Biochemist: How does a small helical protein hold a surface where exposed hydrophobic side chains lie beside charges of both signs? That is the problem posed by this site on a 2Fe-2S iron-sulfur cluster binding domain-containing protein from Alphaproteobacteria.

The target sequence: MPKVVIHYAGKTYEANVPTGMSVLIGASMCGLEELGFGDCGGNLVCATCHVRVNSGTFSAMKYDEQLTLDTLPQTFANSRMACQLRVSEDCDVEWMGAHR

The starting binder: SIRRMLRRLRRLVVRMLERPGDRELAREFRRIVEEFAEHPGDNEERRFIAMMGEHIVERIEEHRVSRSLMRELLRLLDLVLER

This is the structural model for those sequences.
Amino acid sequence: MPKVVIHYAGKTYEANVPTGMSVLIGASMCGLEELGFGDCGGNLVCATCHVRVNSGTFSAMKYDEQLTLDTLPQTFANSRMACQLRVSEDCDVEWMGAHR
Amino acid sequence: SIRRMLRRLRRLVVRMLERPGDRELAREFRRIVEEFAEHPGDNEERRFIAMMGEHIVERIEEHRVSRSLMRELLRLLDLVLER
Repeated sequence: MPKVVIHYAGKTYEANVPTGMSVLIGASMCGLEELGFGDCGGNLVCATCHVRVNSGTFSAMKYDEQLTLDTLPQTFANSRMACQLRVSEDCDVEWMGAHR
Repeated sequence: SIRRMLRRLRRLVVRMLERPGDRELAREFRRIVEEFAEHPGDNEERRFIAMMGEHIVERIEEHRVSRSLMRELLRLLDLVLER
């Protein structure tokens, strides 16, 4: 099972997830939901699963993900929504926090 | 059999997504998850299904049911059952 590494607030969280599952599930299984990760349940209506991709291979961003990112006050070239990131190999992301 | 149990679990997840907050469905889900988690075997995906199931049961007990977790469990059940 691929490993998902998630950095937040100087800490590193890890989860192994089956291929085809999302980075959001990885975050949920390693306890980041308790910190506000994915509050909208992965429906692309809020910013609580905004991550920056440090490494990993993911499909191209779809239009609804782009629209959601466009609503955020600050994004980066490597910004993605974790619920849209389907895991196929080991990956590393940074969570931007529940307030971003 | 394991596949029969997985199909039961899948049907239950679909119903739970249709009827959020149904306590009878939640109790049945807990029972099936507990039975499945006792003996998932060496299969990594079955062990992950058990962990997701247990995580969802904890969320139900805390009154914080996540539709996203339920949908992802459904996705994994579909992937496993397609084999």

Structural biologist: It has to cover the greasy part while accommodating the polar rim. Every structure and outcome here is a computed prediction, with no assay behind it. The binder's third and fourth helices lie over the target's Pro18, Met21, Ile25 and Met29, with the target's Glu33, Glu34 and Arg86 at the edges. Each variant is compared with the reference, the best design so far, initially the starting binder.

Biochemist: What happens with binder Ser68 to Ile and Glu72 to Thr?

Structural biologist: Ser68 hydrogen-bonds to the backbone of target Gly41. Glu72 touches target Met21 and Ile25, hydrogen-bonds to the Ser22 backbone and forms a salt bridge with Arg86. The variant is predicted to bind worse, and cannot be placed reliably. Both mutations give up polar contacts, so either could be responsible.

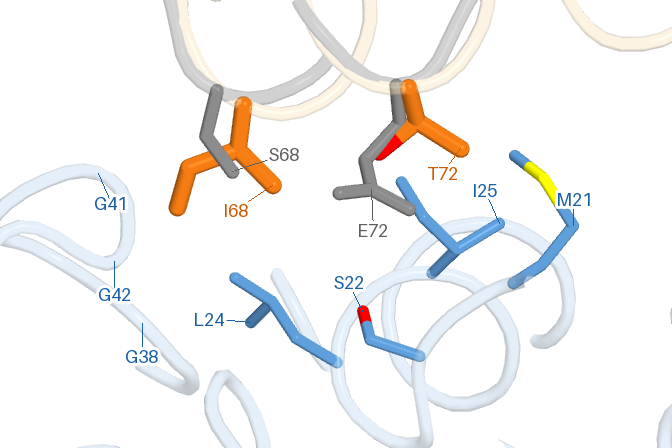
Ser68 to Ile and Glu72 to Thr, overlaid on the reference pose near target Gly41, Met21 and Ile25, with old side chains gray, new ones orange and target residues blue. In every panel, a dashed line is a polar contact in that particular model; the text counts only contacts that most of the models share.

Biochemist: And Ser68 to Ala with Leu69 to Met?

Structural biologist: Ser68 has that bond to Gly41, while Leu69 only grazes target Ile25, Ser28 and Glu33. The modelled interface improves, and this becomes the reference. Ala68 still rests against Gly41, and Met69 settles onto Ile25. Flexible methionine may reach the hydrophobic patch more easily, and alanine favors helices, but their contributions cannot be separated.

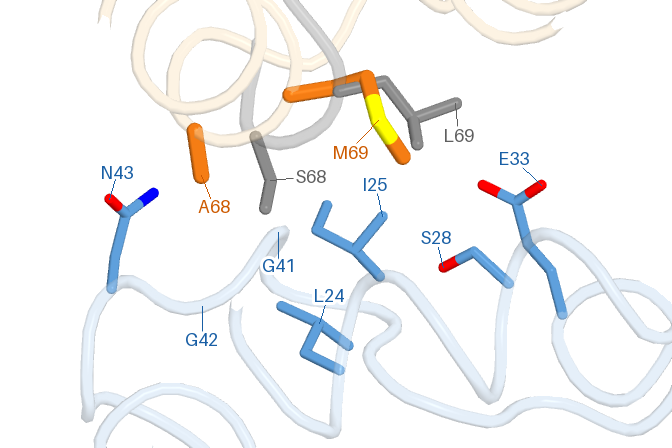
Ser68 to Ala and Leu69 to Met, near target Ile25, Ser28 and Gly41.

Biochemist: What about Glu44 to Ile together with Glu72 to Trp?

Structural biologist: Glu44 lies against target Met1, and Glu72 spans Met21, Ile25 and Arg86. Predicted binding is greatly reduced, with no dependable pose. Tryptophan cannot form the salt bridge and may crowd the site, though Ile44 could share the blame.

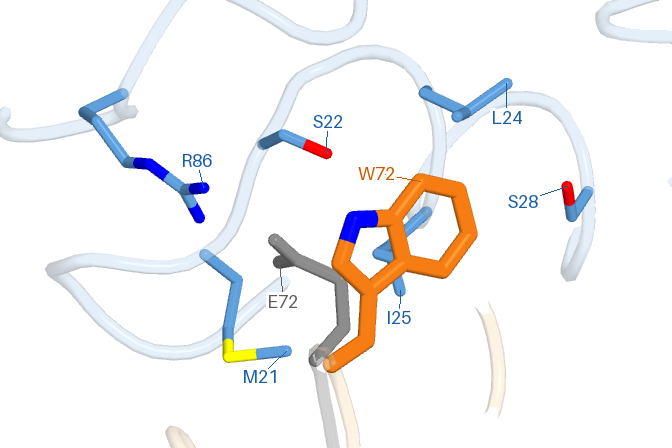
Glu72 to Trp, overlaid on the reference pose near target Met21, Ile25 and Arg86.

Biochemist: How does Phe48 to Ile fare?

Structural biologist: This third-helix ring covers target Val17, Pro18, Ile25 and Met29. The modelled interface deteriorates sharply. Ile48 reaches only Pro18, and although binder Arg75 gains contact with Met21, the binder's Met52, His55 and Arg71 all lose contacts. Isoleucine is hydrophobic, but apparently too small to span the patch.

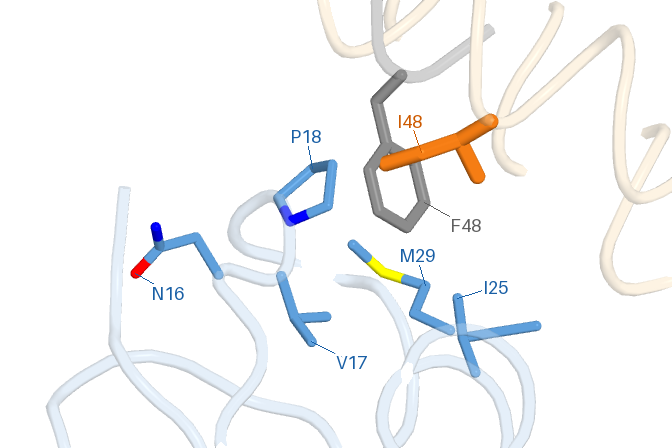
Phe48 to Ile, near target Val17, Pro18, Ile25 and Met29.

Biochemist: Take Arg75 to Asn.

Structural biologist: Binder Arg75 lies against target Arg86, positive beside positive. Predicted binding is essentially unchanged, so the reference stays. Asn75 touches Met21 and binder Glu72 gains a hydrogen bond to Ser22, but binder Met52 loses Met21. Any relief from repulsion may be offset by lost packing.

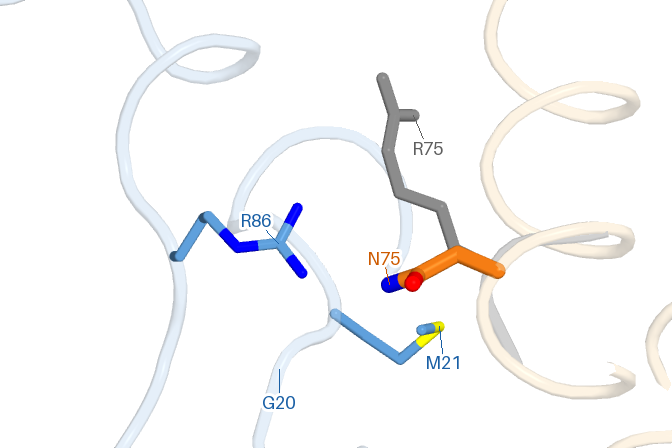
Arg75 to Asn, near target Met21 and Arg86.

Biochemist: What does Phe48 to Val do?

Structural biologist: It replaces the same ring over Val17, Pro18, Ile25 and Met29, and is predicted to bind far worse. Val48 touches target Met1 and Pro18, leaving the helical residues Ile25 and Met29, and binder His55 also loses Met29. As with isoleucine, a short branched side chain seems unable to replace a broad ring.

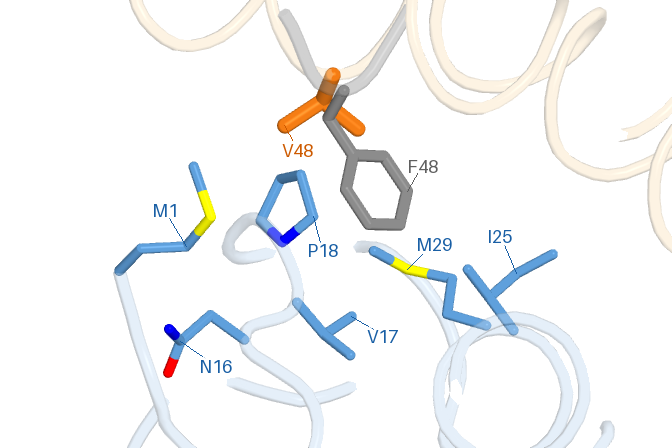
Phe48 to Val, near target Met1, Pro18, Ile25 and Met29.

Biochemist: And Glu72 to Asn, on its own?

Structural biologist: Glu72 rests on Met21 and Ile25 while pairing with Arg86. The modelled interface deteriorates severely, and the binder's placement becomes uncertain. Asparagine is shorter and neutral, so polarity alone is probably insufficient without glutamate's reach and charge.

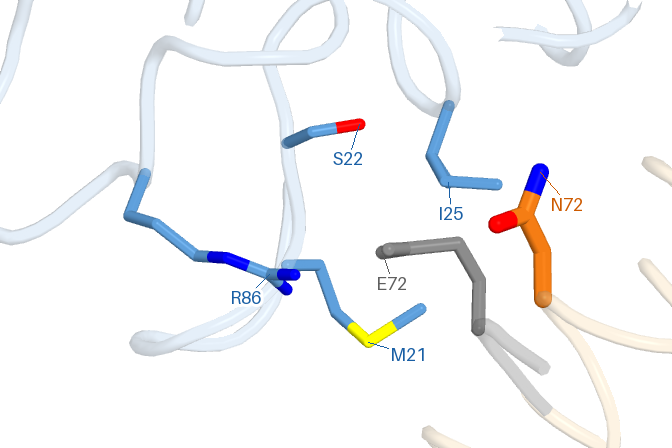
Glu72 to Asn, near target Met21, Ser22, Ile25 and Arg86.

Biochemist: How about Arg71 to Lys?

Structural biologist: Arg71 hydrogen-bonds to Asn43 in a target loop. Predicted binding stays about the same, and the mutation is not kept. Lys71 merely brushes Asn43, suggesting that this bond contributes little.

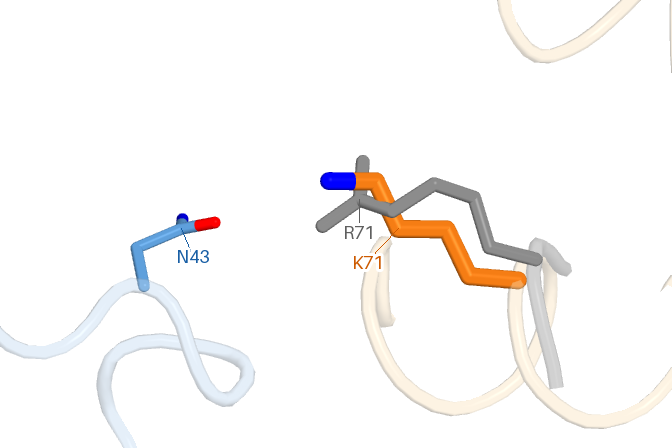
Arg71 to Lys, beside target Asn43.

Biochemist: What comes of Leu76 to Met?

Structural biologist: Leu76 sits against target Pro18 and Met21. The variant is predicted to bind worse. Met76 keeps those partners and binder Met69 gains Ser28, but binder Phe48 loses Val17 and Arg71 loses its bond to Asn43. Leucine's branched shape may seat the binder better, though the local contacts do not explain the difference.

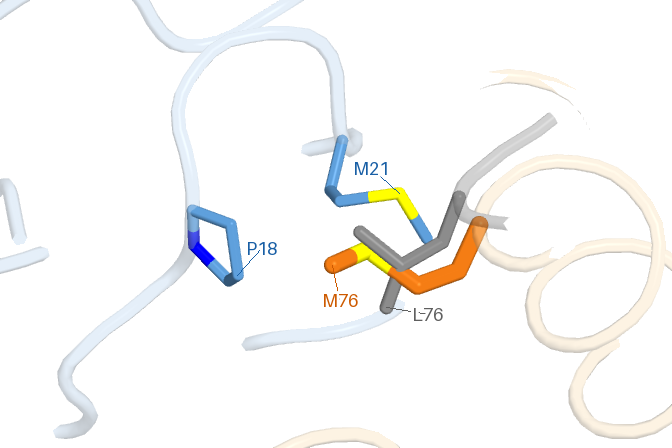
Leu76 to Met, beside target Pro18 and Met21.

Biochemist: Consider Glu72 to Tyr.

Structural biologist: The glutamate again starts out touching Met21, Ile25 and Arg86. Predicted binding is heavily reduced, and no trustworthy pose emerges. Tyrosine has length and a hydroxyl but, like every other replacement so far, lacks the negative charge that probably matters beside Arg86.

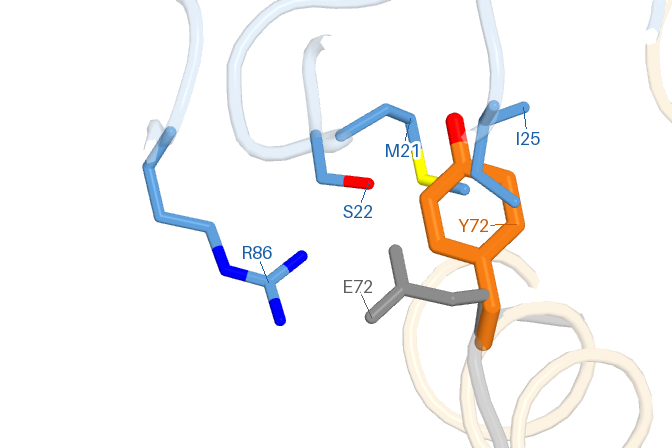
Glu72 to Tyr, overlaid on the reference pose near target Met21, Ile25 and Arg86.

Biochemist: What about Arg64 to Glu with Leu79 to Met?

Structural biologist: Loop residue Arg64 pairs with target Glu34 in the starting binder, but has no persistent partner in the reference. Leu79 skims target Thr19. The modelled interface is about as good as before, and neither mutation is retained. Glu64 finds no partner, and Met79 lightly touches Thr19 and Met21. Binder Arg75 gains Met21 while Met52 and Glu72 lose it, apparently an even trade.

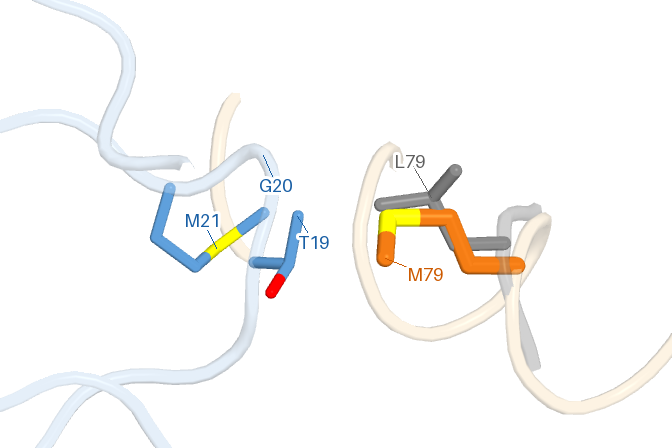
Leu79 to Met, near target Thr19, Gly20 and Met21.

Biochemist: And Met52 to Gln?

Structural biologist: Met52 lies on target Met21 and Ile25. This variant is predicted to bind much worse, without a reliable placement. Glutamine is similar in length, but burying its amide against hydrophobic side chains probably costs hydrogen bonds to water that nothing replaces.

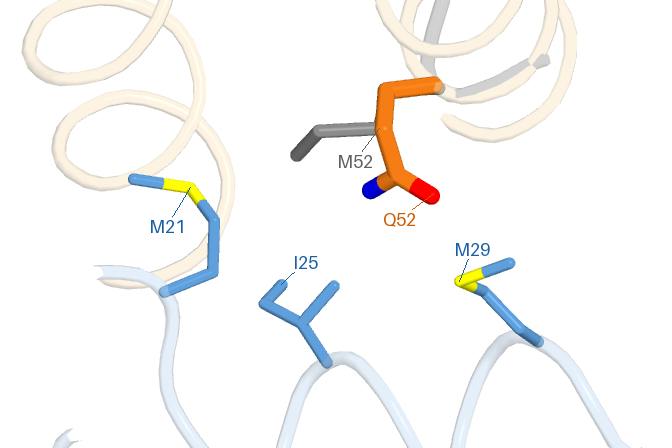
Met52 to Gln, near target Met21, Ile25 and Met29.

Biochemist: What happens with Arg75 to Glu?

Structural biologist: Arg75 still presses against the like charge of target Arg86. The modelled interface improves greatly, and this variant becomes the reference. Glu75 forms a salt bridge with Arg86, while binder Glu72 adds a hydrogen bond to Ser22 and fits closely against both Ser22 and Arg86. Since neutral asparagine makes no difference, the gain probably requires attraction as well as the removal of repulsion.

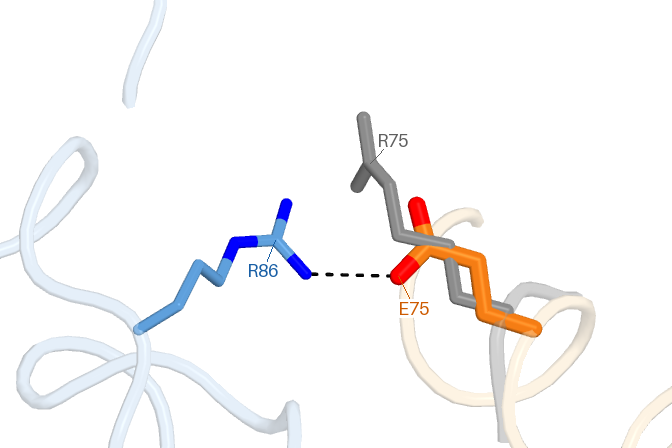
Arg75 to Glu, beside target Arg86.

Biochemist: How do Glu24 to Arg and Arg59 to His fare together?

Structural biologist: Binder Glu24, on the second helix, has no lasting target contact, whereas Arg59 forms a salt bridge with target Glu33. Predicted binding is practically unchanged, and the reference stands. Arg24 also lacks a partner, and His59 hydrogen-bonds to target Glu34. This acidic edge seems to accept either polar arrangement.

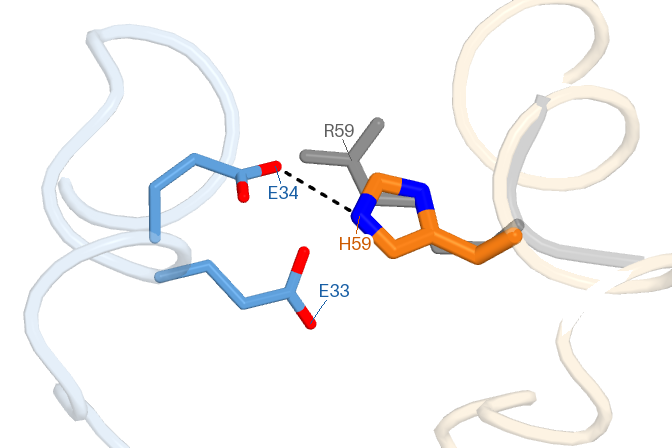
Arg59 to His, near target Glu33 and Glu34.

Biochemist: And Leu74 to Val?

Structural biologist: Leu74 is on the fourth helix but does not engage the target consistently. The variant is predicted to bind about equally well and is set aside. Val74 makes no regular contact either, which likely explains the indifference.

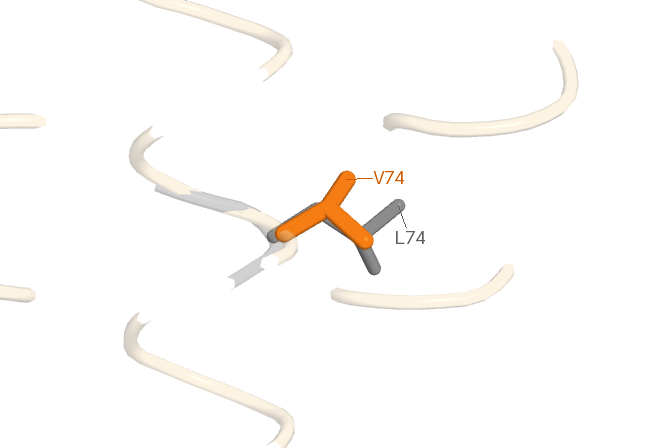
Leu74 to Val, with no target residue close enough to draw.

Biochemist: What about Val14 to Arg with His39 to Glu?

Structural biologist: Neither binder Val14, on the first helix, nor His39, in a loop, has a stable target partner. Predicted binding hardly changes, so the reference remains. The new charges find no partners and presumably sit too far away to matter.

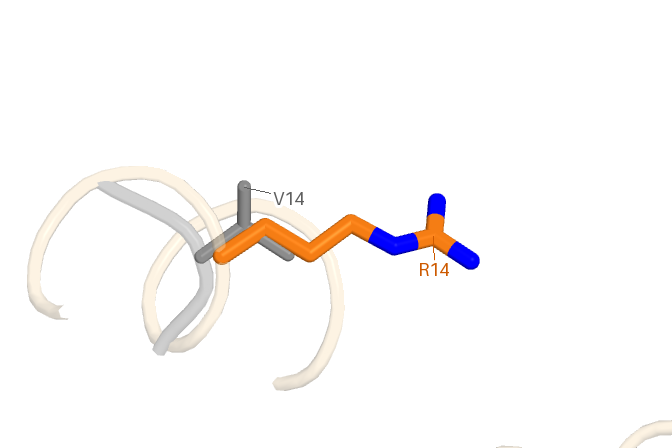
Val14 to Arg, with no target residue in range.

Biochemist: And Glu44 to Trp with Glu72 to Tyr?

Structural biologist: Glu44 touches target Met1, and Glu72 now contacts Met21 and Ile25, hydrogen-bonds to Ser22 and pairs with Arg86. The modelled interface deteriorates drastically, leaving the pose unresolved. Tyr72 alone does comparable damage in the previous reference, so it could suffice here, and the effect of Trp44 is unknown.

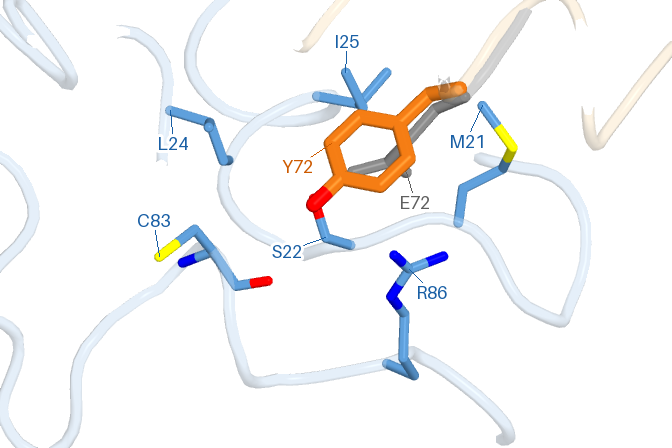
Glu72 to Tyr, overlaid on the reference pose near target Met21, Ser22, Ile25 and Arg86.

Biochemist: Which design comes out best overall?

Structural biologist: The one carrying Ser68 to Ala, Leu69 to Met and Arg75 to Glu. It is predicted to bind far better than the starting binder, with a confidently modelled interface.

Its sequence: SIRRMLRRLRRLVVRMLERPGDRELAREFRRIVEEFAEHPGDNEERRFIAMMGEHIVERIEEHRVSRAMMRELLELLDLVLER

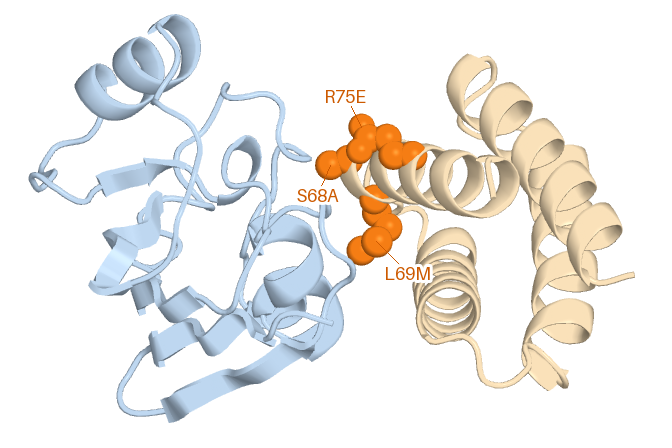
The final complex, with the target pale blue, the binder pale orange and side chains that differ from the start as orange spheres.

Biochemist: So what does this target want from a binder?

Structural biologist: The predictions favor a hydrophobic center with acidic side chains beside target Arg86. Binder Phe48 spreads a broad ring over target Val17, Pro18, Ile25 and Met29, Met52 covers Met21 and Ile25, and Leu76 fits against Pro18 and Met21. Binder Met51 and Met69 extend that cover, although Met69's benefit is seen only together with Ala68. Binder Glu72 and Glu75 both pair with Arg86, and Glu72 also bonds to Ser22. Toward target Glu33 and Asn43, the binder's His55, Arg59 and Arg71 supply polar contacts, with some latitude at 59 and 71.

The predictions argue against smaller branched side chains at binder position 48, a polar amide at 52, methionine at 76, a positive charge at 75 and, most consistently, giving up the glutamate at 72.